Engineer: The target is a pentapeptide repeat-containing protein from Nostocales.

Target sequence: MNVEEFFSRLNAGETNFTDIDLRGACLIRSGLRDINLSGSDLRNADLTDVDLARVNLMGANLSGAILLNANLEYAIFIGADLSGADLDGTNFENADLSNANLRNAIIGNLRDAILCNTILPNGRISNDGCGRG

Starting binder: PSEETKKKAREIIAELDKKVAKVDAAADAIESKMREKIAKNPEKKRNAIVVMPRARSSPAMKKLAGEKRELFKPRRKAMALL

Predicted starting complex, target first:
Amino acid sequence: MNVEEFFSRLNAGETNFTDIDLRGACLIRSGLRDINLSGSDLRNADLTDVDLARVNLMGANLSGAILLNANLEYAIFIGADLSGADLDGTNFENADLSNANLRNAIIGNLRDAILCNTILPNGRISNDGCGRG
Amino acid sequence: PSEETKKKAREIIAELDKKVAKVDAAADAIESKMREKIAKNPEKKRNAIVVMPRARSSPAMKKLAGEKRELFKPRRKAMALL
């Protein structure tokens, strides 16, 4: 799916974008809150300043994506691949990162995110949020 | 780190945040000009769904996003000293 088609469907009121291909897409400063991107491929996408509050990214591939200063509060990243992503300045408040891979990601902080079986940037696994759920 | 080091770190962060604010203002201006063009042109209003994403993916907007990313690097280093 190209970026123009994506925004056309989004503007038509569609919220289900499961398993779509947005690799390398430029989505800078877009408002994408409350949509379902589960299983989608966002490798190397530019999501700088994006609003992804309450987005479903379960199992999505965000490896190498730029999420600088993004709003990801309450987002679902269960099982997502965020390896090598740039998450500096990102708001993760109440985001669920259970089983997510953050290896080599750039992160300012993970305060108030759910970390259960989560691979941290240094490769260690955190279980600090298990049972919060 | 010493209190003097922390004070210098806070000053660096404040200066970088001023530069980030200028980058954000420039990005806002690009979007505002495009919204103004859409409002003035009925054909562009019909095609607004592709016009705003094109402004956000313009070479100028991409350059501003890159500048912001470069400002965050020294900012992160300074934050680590607090």

Analyst: Every structure and binding effect here is computed rather than measured.

Engineer: Give a verdict on asparagine in place of the binder's Val50, with leucine in place of Lys62: tighter, looser, or the same binding?

Analyst: Looser, by prediction. Val50 rests against target Glu4 and Lys62 against target Cys26, and the variant has no reliable placement. Either substitution could be responsible. The starting design remains the running best.

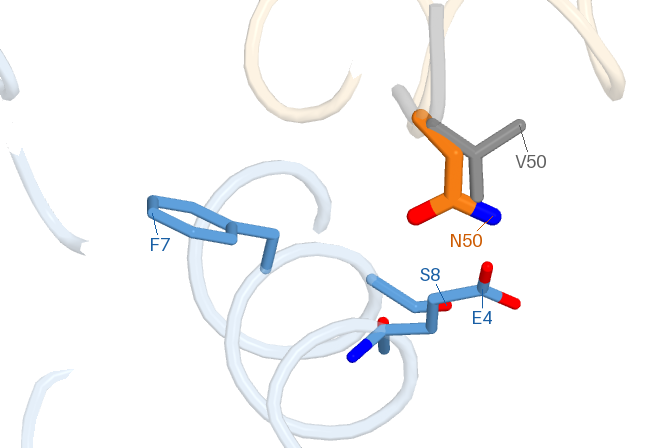
Asparagine in place of binder Val50, with the old side chain gray, the new one orange, and target Glu4, Phe7 and Ser8 blue. Only one of the repeated predictions is pictured each time, with dashes for its possible hydrogen bonds; the discussion ignores those that don't recur across predictions.

Engineer: Would the binder bind better or worse with isoleucine in place of Pro53 and asparagine in place of Arg76?

Analyst: Worse, the prediction says. Pro53 touches target Phe7, while Arg76 lies against target Ile106 and forms a salt bridge with Asp88. No convincing complex emerges. Short, neutral asparagine cannot keep that charge pair, which may contribute.

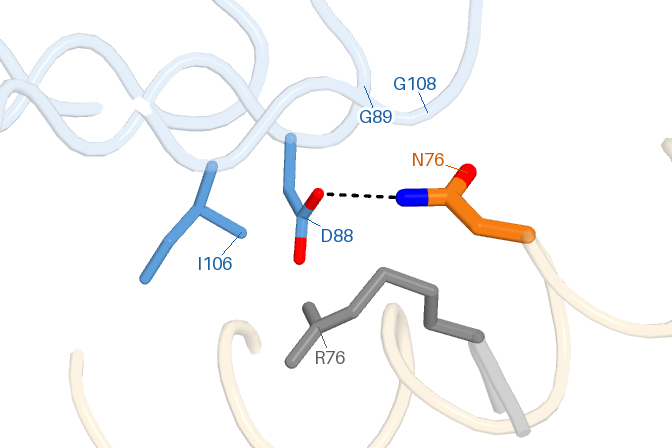
Asparagine in place of binder Arg76, with target Asp88, Gly89 and Ile106.

Engineer: I'm thinking about arginine in place of both Lys68 and Phe72 in the binder. Worth it?

Analyst: Probably not; binding is predicted to fall sharply. Lys68 pairs with target Asp49, and Phe72 covers target Leu68 and Asp88. The variant's position is uncertain. Arginine preserves the charge at 68, but at 72 it replaces a ring that plausibly suits the nonpolar leucine.

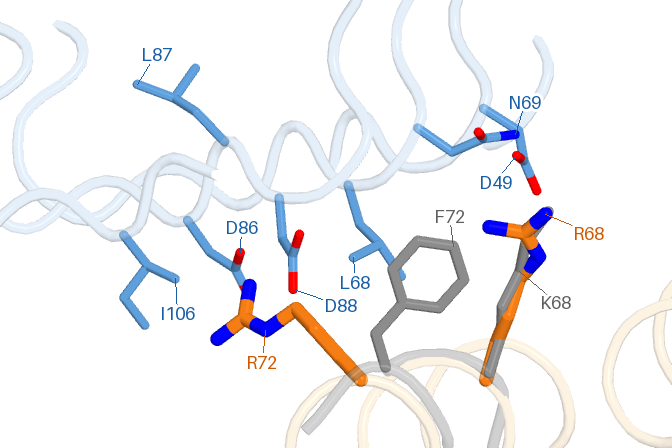
Arginine in place of binder Lys68 and Phe72, overlaid on the earlier pose, with target Asp49, Leu68, Asn69 and Asp88.

Engineer: Tighter, looser or the same with glycine in place of binder Ala27 and tryptophan in place of Phe72?

Analyst: Looser, as modelled. Ala27 sits against target Arg29, which glycine only grazes. Tryptophan keeps target Leu68 and Asp88 and reaches Gly89, but binder Arg69 loses its packing against target Asp86. Glycine may weaken the first helix, or the larger ring may disturb its neighbour.

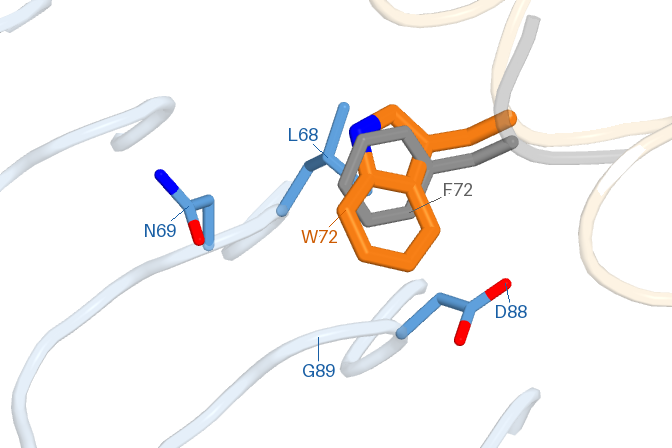
Tryptophan in place of binder Phe72, with target Leu68, Asn69, Asp88 and Gly89.

Engineer: Does the binder do better or worse with valine in place of Ser57 and lysine in place of Arg69?

Analyst: Much worse, by prediction. Ser57 meets target Cys26, while Arg69 spans target Ile66 and Leu68 and pairs with Asp86. No dependable pose remains. Lysine may lack arginine's reach, or branched valine may fit poorly in the second helix.

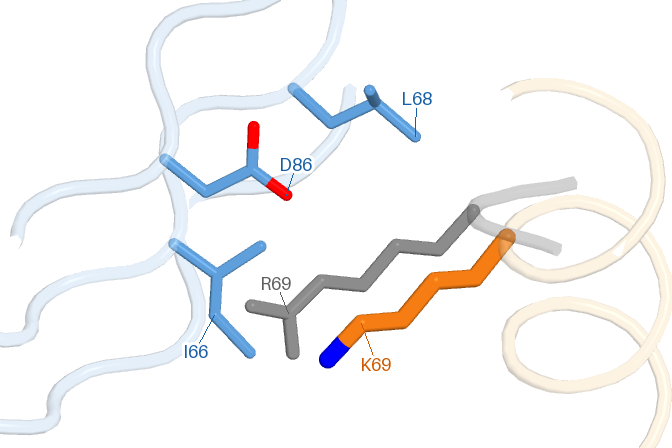
Lysine in place of binder Arg69, overlaid on the earlier pose, with target Ile66, Leu68 and Asp86.

Engineer: Is it worth putting valine in place of binder Arg56 and threonine in place of Phe72?

Analyst: Probably not; a large loss is expected. Arg56 lies along target Arg29, and Phe72 along target Leu68 and Asp88. The variant cannot be placed with confidence. Both replacements are shorter and branch near the backbone, which could cost both reach and helix stability.

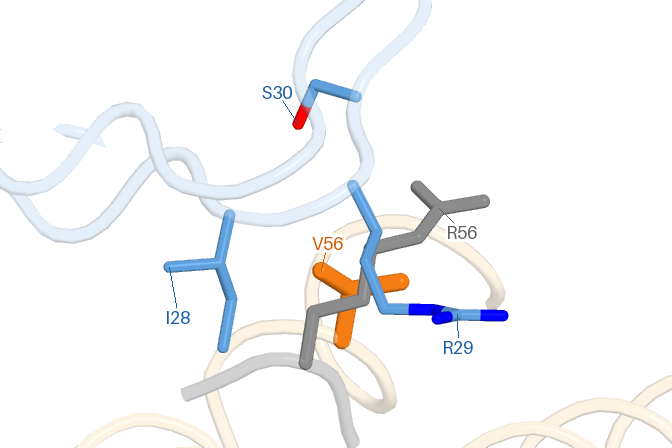
Valine in place of binder Arg56, with target Ile28, Arg29 and Ser30.

Engineer: Your verdict on valine in place of binder Arg69 and methionine in place of Arg76?

Analyst: Far looser, as computed. These third-helix arginines form salt bridges with target Asp86 and Asp88. No clear binding arrangement survives, plausibly because nonpolar side chains leave both acids without their partners.

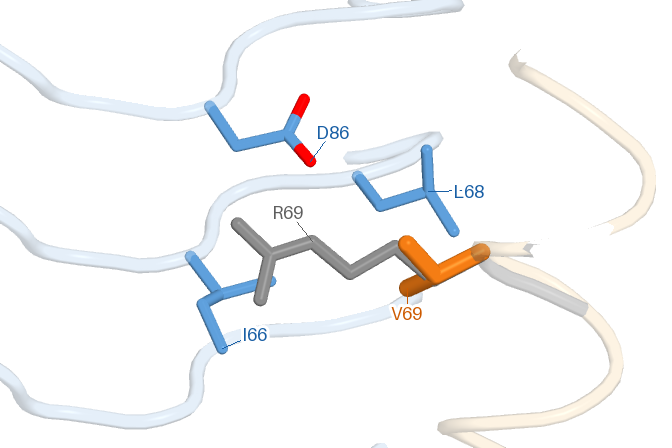
Valine in place of binder Arg69, overlaid on the earlier pose, with target Ile66, Leu68 and Asp86.

Engineer: Better or worse with aspartate in place of binder Glu31 and glutamate in place of Lys68?

Analyst: Much worse, the prediction suggests. Glu31 pairs with target Arg29 and Lys68 with target Asp49, and the new contacts are unresolved. One substitution shortens an acid, while the other reverses a charge. Repulsion from Asp49 is a reasonable guess, though the pair doesn't isolate it.

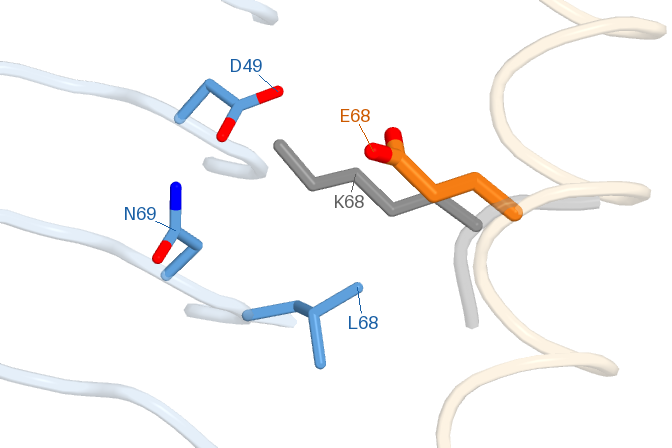
Glutamate in place of binder Lys68, overlaid on the earlier pose, with target Asp49, Leu68 and Asn69.

Engineer: How about lysine in place of binder Ala14 and asparagine in place of Arg56? Worth it?

Analyst: Probably not; predicted binding drops steeply. Ala14 has no lasting target contact, whereas Arg56 leans on target Arg29. The variant finds no trustworthy pose. Losing the long arginine may matter, but so might an effect of lysine on the binder's fold.

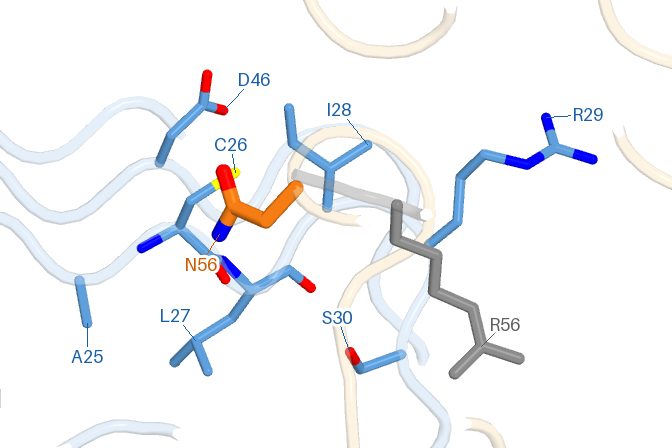
Asparagine in place of binder Arg56, overlaid on the earlier pose, with target Cys26, Ile28, Arg29 and Ser30.

Engineer: Give a verdict on tryptophan in place of binder Pro53 and isoleucine in place of Glu67.

Analyst: Far tighter, by prediction, so both enter the running best. Pro53 touches target Phe7, yet tryptophan makes no consistent target contact here, nor does either residue at 67. The binder shifts: its Asn47 hydrogen-bonds to target Asn11 and the Ser8 backbone, its Val51 takes over target Glu4 from Val50, and its Ile49 leaves Ser8 and Asn11. Direct contacts don't explain the gain. Removing proline may regularize the second helix, but neither substitution can be credited alone.

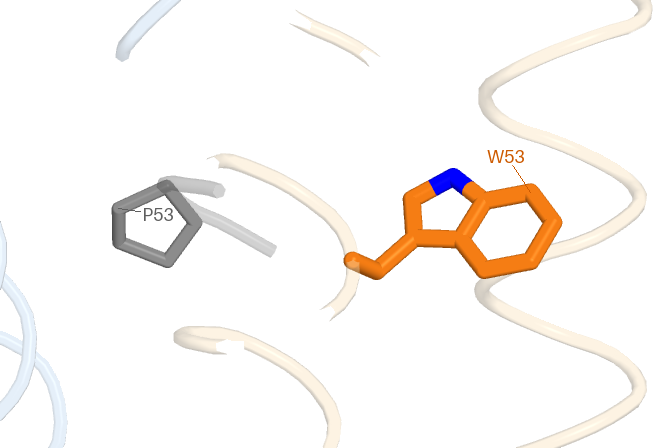
Tryptophan in place of binder Pro53, with the old binder overlaid on the new pose.

Engineer: Would that binder bind better or worse with glycine in place of Lys62 and aspartate in place of Phe72?

Analyst: Much worse, as modelled. Lys62 contacts target Cys26, and Phe72 covers target Leu68 and Asp88. No reliable complex results. Glycine may loosen the third helix, and aspartate would bring negative charge close to Asp88.

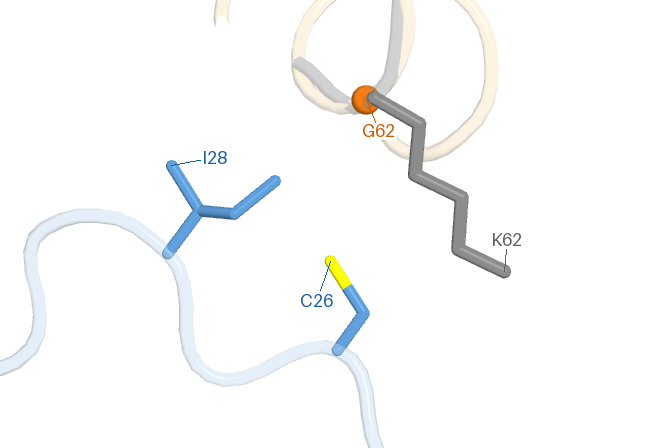
Glycine in place of binder Lys62, overlaid on the earlier pose, with target Cys26 and Ile28.

Engineer: Is glutamine in place of binder Ala27, with alanine in place of Lys73, worth having?

Analyst: Probably not; a large fall is predicted. Ala27 adjoins target Arg29, while Lys73 has no persistent target partner. Glutamine might crowd that spot, but with the variant's placement uncertain, the contacts don't settle it.

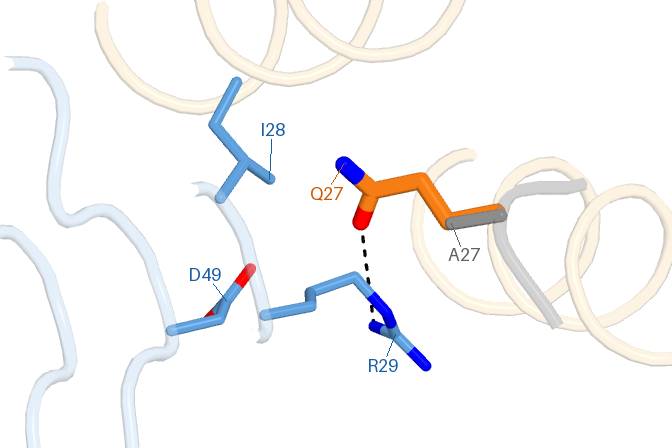
Glutamine in place of binder Ala27, with target Ile28, Arg29 and Asp49.

Engineer: Tighter, looser or the same with aspartate in place of both Glu31 and Asn41 in the binder?

Analyst: Far tighter, as computed, and this becomes the running best. Asp31 keeps the salt bridge to target Arg29 without glutamate's packing, and loop position 41 has no stable target contact before or after. The pose shifts again. The backbones of binder Arg46 and Ala48 hydrogen-bond to target Asn11, and binder Ile49 meets target Leu10. Binder Asn47 loses its hydrogen bonds, and Val51 leaves target Glu4.

Asp31 also appears in the earlier variant with Glu68, which casts suspicion on that charge reversal, though the backgrounds differ. The gain here could come from either aspartate.

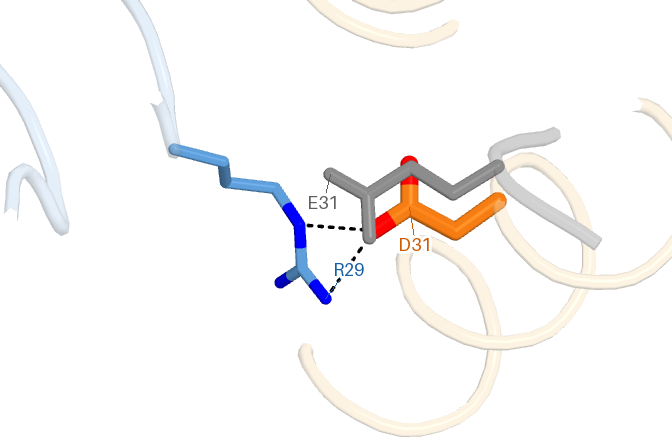
Aspartate in place of binder Glu31, with target Arg29.

Engineer: Better or worse with phenylalanine in place of binder Arg56 and serine in place of Lys68?

Analyst: Worse, by prediction. Phenylalanine stays against target Arg29 and removes a close approach of like charges. Serine, however, loses the salt bridge to target Asp49 and only brushes Leu68 and Asn69, while binder Ala65 leaves target Ile28. Those losses may outweigh any relief from repulsion.

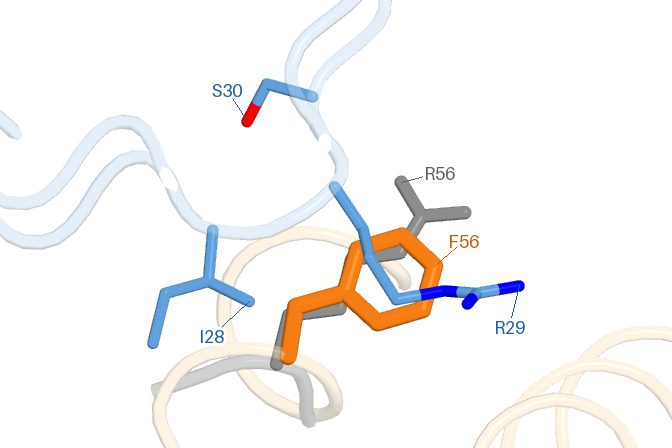
Phenylalanine in place of binder Arg56, with target Ile28, Arg29 and Ser30.

Engineer: I'm thinking about leucine in place of binder Ala27 and methionine in place of Arg69. Worth it?

Analyst: Probably not; binding is expected to fall. Leucine still touches target Arg29. Methionine keeps target Ile66 but loses Leu68 and the Asp86 salt bridge, suggesting that length without charge is insufficient. Binder Met61, Lys68 and Phe72 also lose packing against target Arg29, Asp49 and Asn69, respectively, and either substitution could cause that.

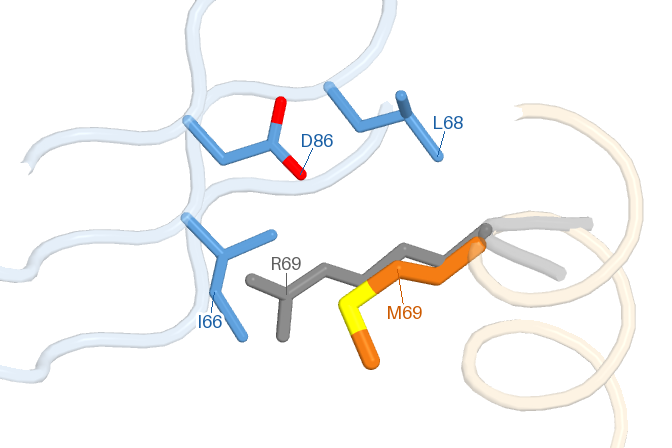
Methionine in place of binder Arg69, with target Ile66, Leu68 and Asp86.

Engineer: Your verdict on glutamine in place of binder Ala27 and tryptophan in place of Ser57?

Analyst: Far looser, as modelled. Glutamine keeps contact with target Arg29 and even adds a hydrogen bond, and tryptophan retains target Cys26. But binder Ala65 leaves target Thr48, and binder Lys68 leaves target Asn69 and nears the positive Arg29. The extra bulk may displace the third helix.

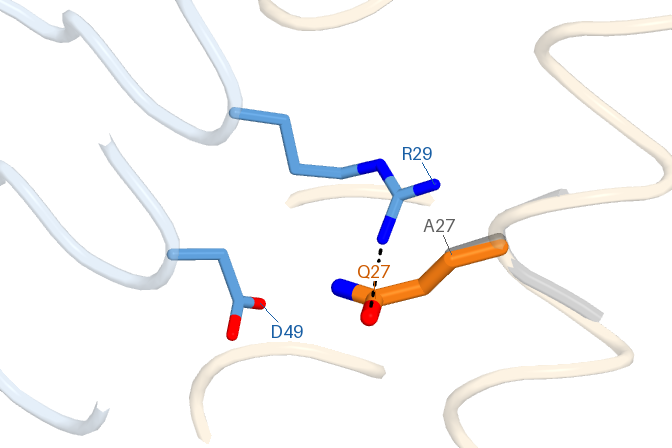
Glutamine in place of binder Ala27, with target Arg29 and Asp49.

Engineer: Would the binder bind better or worse with proline in place of Arg56 and arginine in place of Lys68?

Analyst: Much worse, the prediction says. Arg56 flanks target Arg29 and Lys68 pairs with target Asp49, but the variant has no credible placement. Proline could break the second helix. Both variants carrying Arg68 fare poorly, though, so keeping the charge there may not be enough.

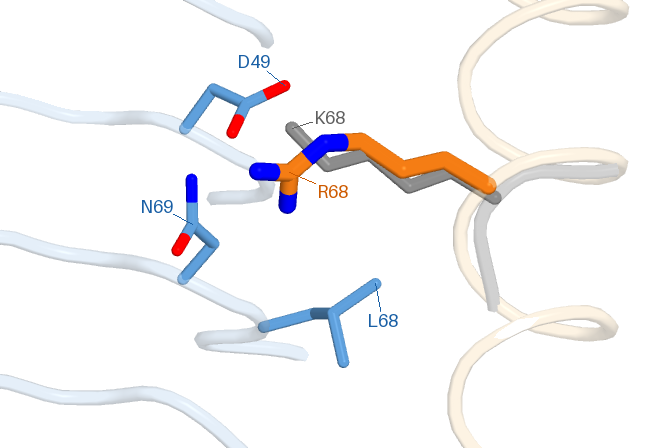
Arginine in place of binder Lys68, overlaid on the earlier pose, with target Asp49, Leu68 and Asn69.

Engineer: Which design is best overall?

Analyst: The one carrying Asp31, Asp41, Trp53 and Ile67, which is predicted to bind far better than the start. In its confidently modelled complex, Trp53 does reach the target, lying against Val3, Glu4 and Phe7 and hydrogen-bonding to the Cys26 backbone.

Final sequence: PSEETKKKAREIIAELDKKVAKVDAAADAIDSKMREKIAKDPEKKRNAIVVMWRARSSPAMKKLAGIKRELFKPRRKAMALL

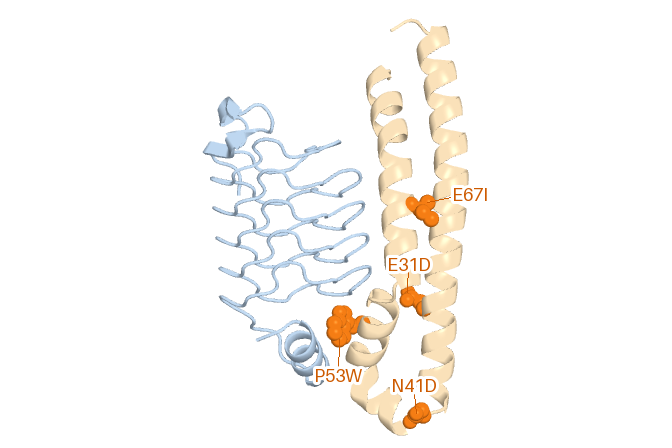
The whole final complex, with the target pale blue, the binder pale orange, and side chains that differ from the start as orange spheres.

Engineer: What does this target want from a binder?

Analyst: The predictions favor long, positive side chains on the binder's third helix: Lys68, Arg69 and Arg76, facing target Asp49, Asp86 and Asp88, with aromatic Phe72 over target Leu68. Around target Arg29, they favor the binder's acidic Asp28 and Asp31, small Ala27, and long Arg56 and Met61. Binder Ser57 and Lys62 sit against target Cys26. At the target's Val3 to Asn11 stretch, the favored binder offers nonpolar Ile49, Val50 and Trp53, an Arg54 salt bridge to Glu4, and backbone hydrogen bonds to Asn11.

The predictions discourage removing or reversing the three positive charges, swapping lysine and arginine at 68 or 69, replacing Phe72 or Arg56, adding bulk at 27 or 57, and putting glycine or proline into the helices. Every variant pairs two substitutions, so each single-position preference remains an inference.